Mutating a minibinder against a Campylobacter transformation system protein

The site posed a problem of mixed chemistry. The target, a transformation system protein from an unclassified Campylobacter (possibly a single domain of it), presented a helical surface of aromatic and aliphatic side chains interspersed with acids and bases. A binder had to cover the nonpolar parts while leaving the charged groups either paired or in water.

Target sequence: MLQEQKIQISSNNLNIATLRHAFYQNPSYEKAILLAQTYLDMKDYNKSIFWSLKANDINKISNTSWKLFAKAKQAQGFEEDAKKVLELYAKHYEVELLQ

Starting minibinder, 94 residues: EEEEEEEEKKKKRKRELRLIFKILAKSYYQAVEDDDDFDFDEVVIEMKKEVKKLGKNSPELKKLAKSIKSPKDLATLVAKVFMSKNEKEIEKLD

All structures and binding effects here were computed rather than measured, and they could be mistaken.

In the starting model, binder helix 1 lay across target F50, L53, W66, F69, V85 and L88. The acidic loop after it met target R20 and K47, and helices 2 and 4 added mostly polar contacts. Each candidate was made from the baseline, the best design at that point, and compared with it.

Candidate 1. R13M/F21Q changed two residues of binder helix 1: R13 had rested on target H92, and F21 on target K60. Predicted affinity for the target was logged as worsened, and the baseline stood. M13 still reached target H92, but Q21 had no lasting partner. Replacing a broad nonpolar ring with an amide was a plausible cost, although the lost charge at position 13 could also have mattered.

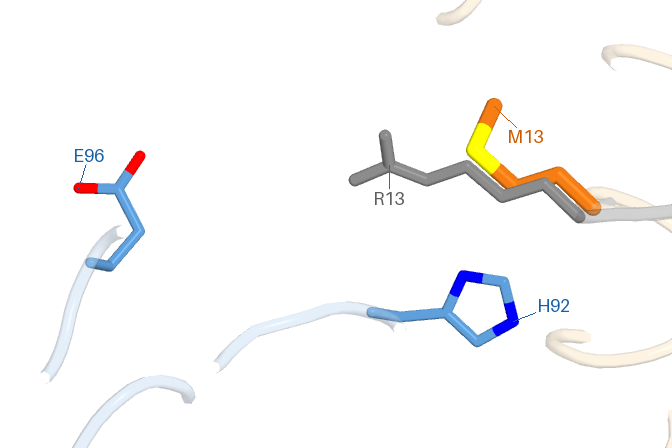
Binder R13M beside target H92 and E96, with the old side chain in gray, the new one in orange and target residues in blue. Here and below, any dashes link polar atoms that lie close in one sampled model; the discussion ignores those that don't recur across predictions.

Candidate 2. K12W/I23K replaced binder K12, which sat near the like charge of target K91, and I23, which lay against target D81 and V85. The pair was flagged in the prediction as probably far looser than the baseline and was dropped. The binder could not be placed reliably, so no new contacts could be read. Burying a lysine beside a valine may have been costly, as may the bulk of the tryptophan.

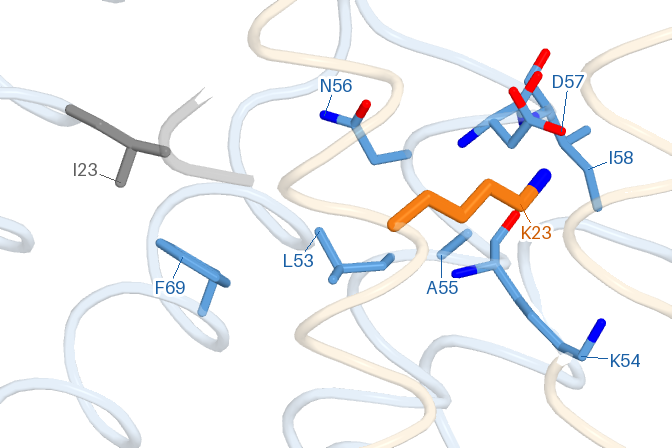
Binder I23K laid onto the earlier design's pose, with target residues including L53, N56, D57 and F69.

Candidate 3. E16N/L17I/D39F altered both ends of the interface. Binder E16 had touched target L88, paired with K91 and hydrogen-bonded to H92. Binder L17 had met target H92 and Y93, while the loop's D39 had formed a salt bridge with target R20 and touched Y24. Predicted status: affinity greatly diminished versus the baseline, which stayed. The binder took a different pose, with N16 and I17 disengaged and F39 against target K47 and F50. Removing two widely spaced salt bridges may have freed it to move.

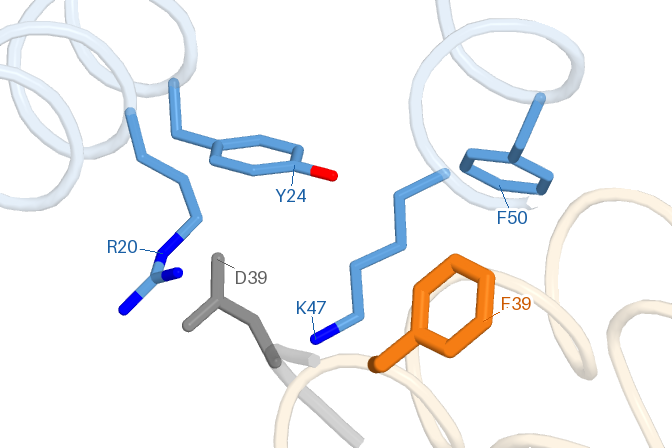
Binder D39F with target R20, Y24, K47 and F50.

Candidate 4. R13F/F82L changed binder R13, which lay on target H92, and F82 in helix 4, which only grazed target N56 and D57. Computed affinity was logged as much worsened, and neither mutation was kept. No dependable complex emerged, so contacts could not explain the result. One possibility was that F82 helped support the binder's own fold.

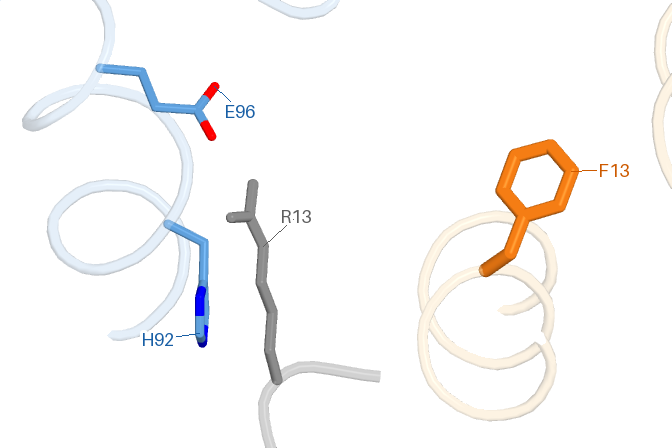
Binder R13F superimposed on the earlier design's pose, with target H92 and E96.

Candidate 5. E1N/L19I/D35S involved three binder regions. The terminal E1 had no regular target partner, L19 in helix 1 touched target K84 and L88, and the loop's D35 paired with target K47. The set was flagged as probably tighter than the baseline in the prediction, and all three mutations were carried forward. N1 remained free, I19 kept only target L88, and S35 just brushed target K47. Binder E50 also no longer sat close to the like charge of target D57. That relief, or a better fit of isoleucine, might have helped, but no single mutation could be credited.

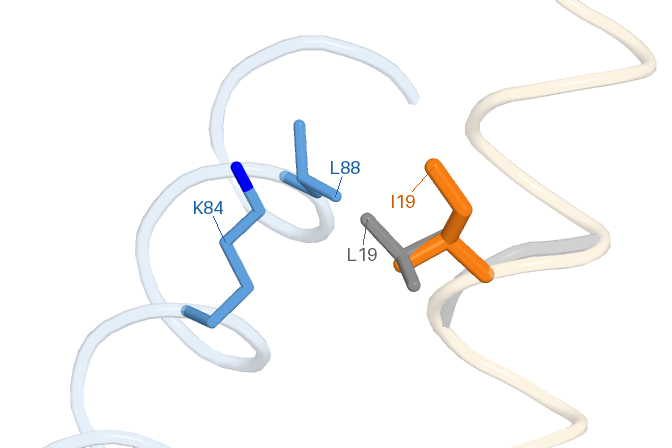
Binder L19I with target K84 and L88.

Candidate 6. I19D/L24V/D39E changed binder I19, on target L88, and L24, which nestled among target L53, W66, F69 and V85. It also lengthened binder D39, which had paired with target R20 and hydrogen-bonded to Y24. The modelled status was diminished affinity versus the baseline, so the set was discarded. D19 lost its contact, V24 kept the same neighbors, and E39 held the salt bridge but left target Y24. An acid was probably a poor partner for target L88, and valine may have filled the hydrophobic patch less fully.

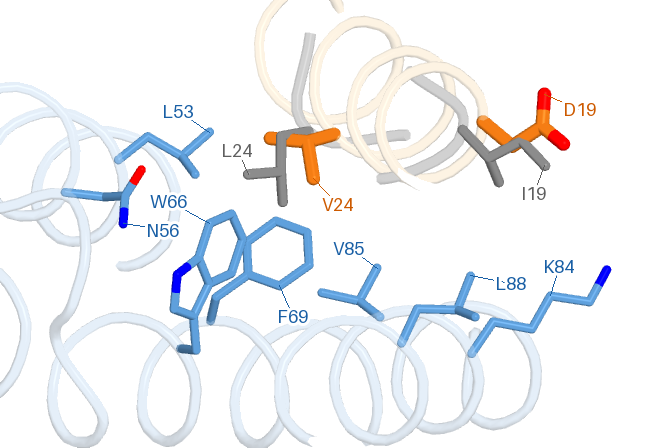
Binder L24V and I19D with target residues including L53, W66, F69, V85 and L88.

Candidate 7. R13L/E42S/E46Y replaced three charged binder residues. R13 had touched target H92 and hydrogen-bonded to its backbone. In helix 2, E42 had leaned on target Y24 and E46 had paired with target K54. Expected affinity was logged as sharply worsened, leaving the baseline unchanged. The pose shifted, L13 met target L98, and neither S42 nor Y46 held a contact. The lost polar interactions may have helped keep the helices in register.

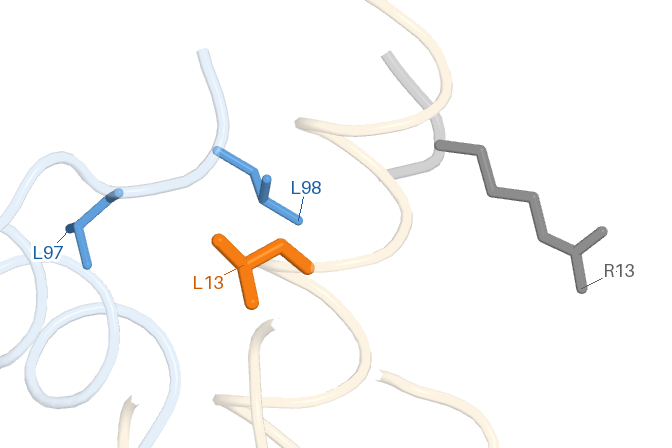
Binder R13L with target L97 and L98, the old binder laid onto the new pose.

Candidate 8. Y28L/V32M changed the far end of binder helix 1, where Y28 covered target F50 and L53 and V32 touched target F50. The prediction flagged the pair as probably tighter, and it became the baseline. L28 and M32 kept those partners. Elsewhere, binder F21 gained target W66, F38 gained target N46 and F82 gained target L53, while binder A31 and V43 left target F50. A smaller residue at 28 and a flexible one at 32 may together have let the surfaces settle more closely.

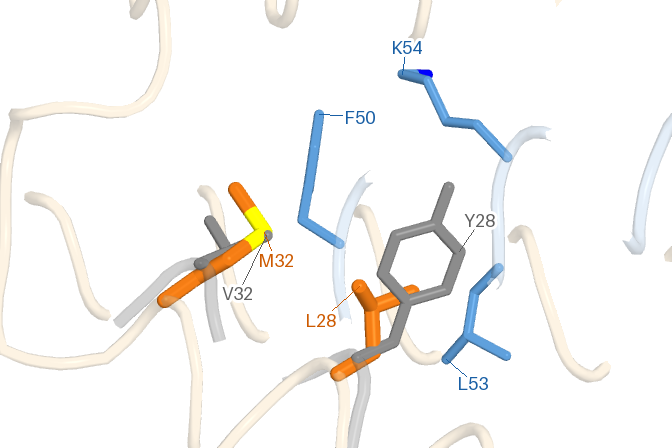
Binder Y28L and V32M with target F50, L53 and K54.

Candidate 9. E16D/F82W shortened binder E16, which engaged target L88, K91 and H92, and enlarged binder F82, now on target L53. Predicted status: affinity diminished versus the baseline, and the pair was set aside. D16 preserved the glutamate's interactions, but W82 only skimmed target L53, N56 and D57. Binder L17 lost target H92, and F21 lost target W66. Either the shorter acid or the larger ring could have disturbed the surrounding packing.

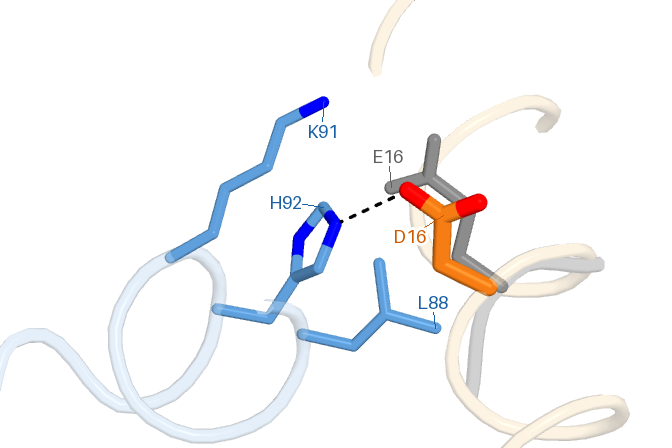
Binder E16D with target L88, K91 and H92.

Candidate 10. L24I/E42W changed binder L24, seated among target L53, W66, F69 and V85, and binder E42, beside target Y24. Modelled affinity was logged as greatly worsened, and the baseline held. I24 retained only target L53 and W66, while W42 reached target Y24 and P27. Binder D37 gained a salt bridge to target R20, but binder I19 and F21 lost packing. Like valine earlier, isoleucine branches next to the backbone and may have fitted less well than leucine, though the tryptophan's share was unknown.

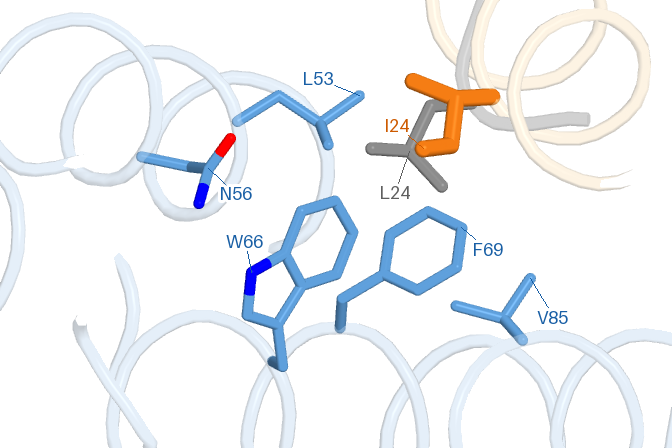
Binder L24I with target L53, N56, W66, F69 and V85.

Candidate 11. F21Y/L28F/K85I altered binder F21, against target K60, W66 and Y93; binder L28, on target F50 and L53; and binder K85, paired with target D57. The set was flagged as probably far looser in the prediction and went no further. Y21 hydrogen-bonded to target Y93 but left W66, F28 added target K54, and I85 had no partner. A ring at 28 may have undone the closer fit of candidate 8, with the missing salt bridge a further possible cost.

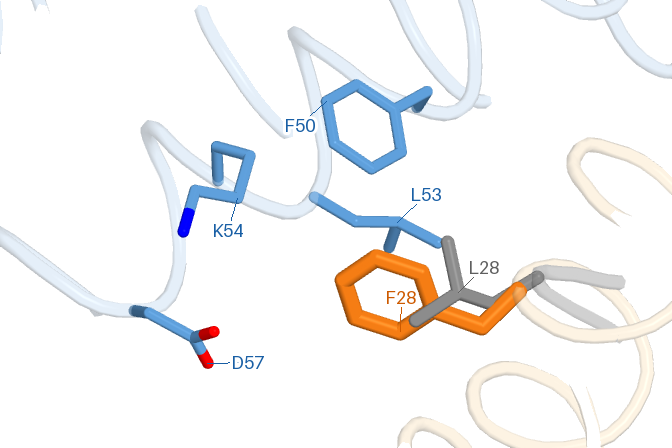
Binder L28F with target F50, L53, K54 and D57.

Candidate 12. F21W/F82G changed two binder phenylalanines, the first touching target K60, W66 and Y93 and the second target L53. The computed status was affinity much diminished versus the baseline, which was retained. W21 kept target K60 and Y93 without W66, G82 made no stable contact, and binder L24 lost target V85. The indole may have been too large, while glycine removed packing surface and could have destabilized helix 4.

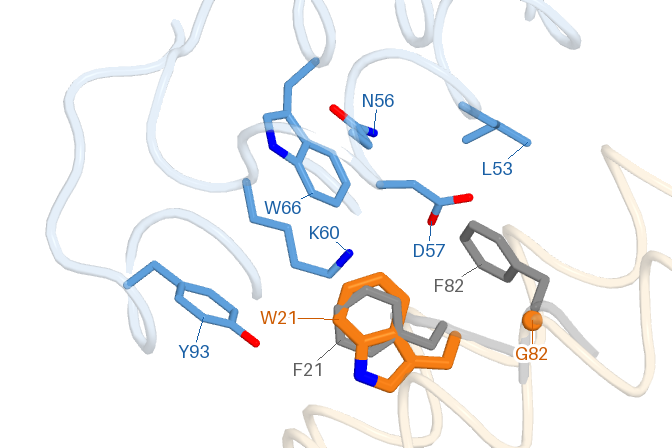
Binder F21W and F82G with target residues including L53, K60, W66 and Y93.

Candidate 13. I19L/E46A restored the original leucine in place of binder I19, which touched target L88, and trimmed binder E46, the partner of target K54. Predicted affinity was logged as much worsened, and the pair was dropped. L19 met target K84 and L88, as it had at the start, whereas A46 had no steady contact. Binder F21, F38 and D39 also lost some packing. The missing salt bridge seemed the likelier cause, although the reversal at 19 was not tested alone.

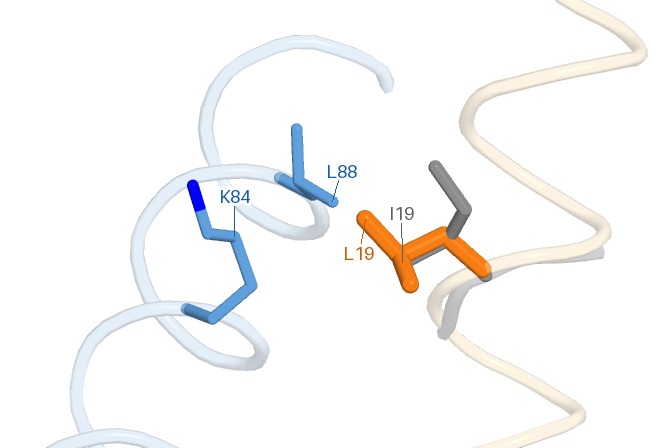
Binder I19L with target K84 and L88.

Candidate 14. I23Q/D37P replaced binder I23, against target D81, K84 and V85, and binder D37, which held target K47 through a salt bridge and a backbone hydrogen bond. The prediction flagged the pair as probably looser than the baseline, so it was not kept. Q23 retained only target V85, and P37 disengaged. Glutamine probably offered less nonpolar cover, and proline removed the charge while perhaps reshaping the loop.

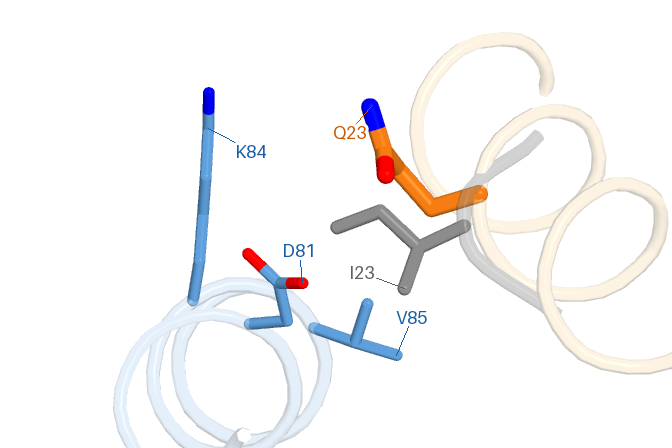
Binder I23Q with target D81, K84 and V85.

Candidate 15. S27T/E46K/E89P changed binder S27, which touched target F69 and hydrogen-bonded to K73, and binder E46 and E89, paired with target K54 and K60 respectively. Predicted status: affinity greatly diminished versus the baseline, which stood. The binder's placement was too uncertain to assign contacts. Plausible causes included repulsion between binder K46 and target K54, a proline disrupting helix 4, and crowding by the threonine methyl.

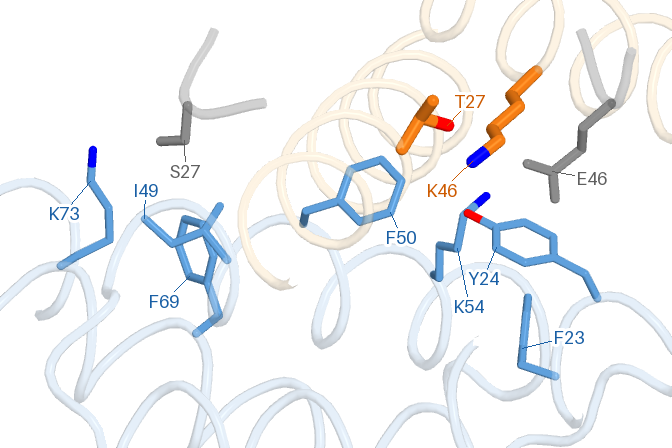
Binder S27T and E46K laid onto the earlier design's pose, with target residues including F50, K54, F69 and K73.

Candidate 16. E42G/K85N replaced binder E42, which leaned on target Y24, and binder K85, which paired with target D57. Expected affinity was logged as sharply worsened, and neither mutation was adopted. Both new residues lacked steady target contacts, and the packing gained by binder F21, F38 and F82 in candidate 8 disappeared. Losing the salt bridge and loosening helix 2 with glycine may both have contributed.

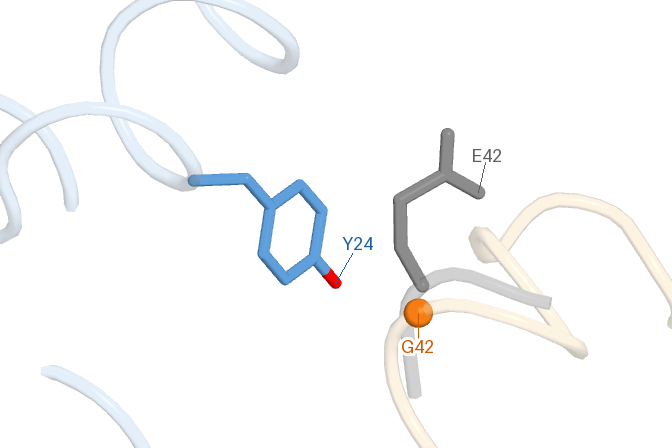
Binder E42G with target Y24.

The best design overall was candidate 8, carrying E1N/L19I/Y28L/V32M/D35S. It was predicted to bind more tightly than the start, and its interface was modelled with confidence.

Final sequence: NEEEEEEEKKKKRKRELRIIFKILAKSLYQAMEDSDDFDFDEVVIEMKKEVKKLGKNSPELKKLAKSIKSPKDLATLVAKVFMSKNEKEIEKLD

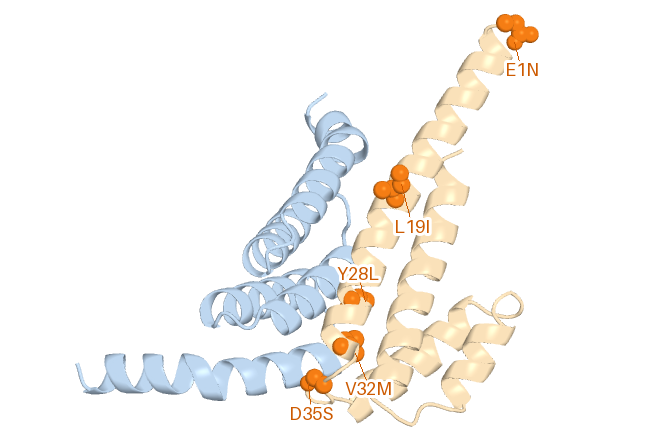
The whole final complex, with the target in pale blue, the binder in pale orange and side chains that differ from the start as orange spheres.

Because every candidate combined mutations, the preferences at single positions remained inferences. The predictions favored a nonpolar face on binder helix 1 with closely matched shapes. At its center were leucine at 24, against target L53, W66, F69 and V85, and phenylalanine at 21, against target K60, W66 and Y93. Binder isoleucines at 19, 20 and 23 covered the region around target V85 and L88, while leucine at 28 and methionine at 32 covered target F50. A small serine at 27 reached target K73, and binder F38 and F82 extended the packing.

Around that face, the predictions favored complementary charges: binder E16, D37, D39, E46 and E89 opposite target K91, K47, R20, K54 and K60 respectively, and binder R13 and K85 opposite target E96 and D57. They also favored keeping binder E42 against target Y24, whereas the salt bridge from binder D35 was dispensable in the combination tried. They disfavored sets that removed or reversed the other charges, made the nonpolar face polar, put a beta-branched residue at 24, enlarged the rings at 21 or 82, returned a ring to 28, or placed glycine or proline at the interface.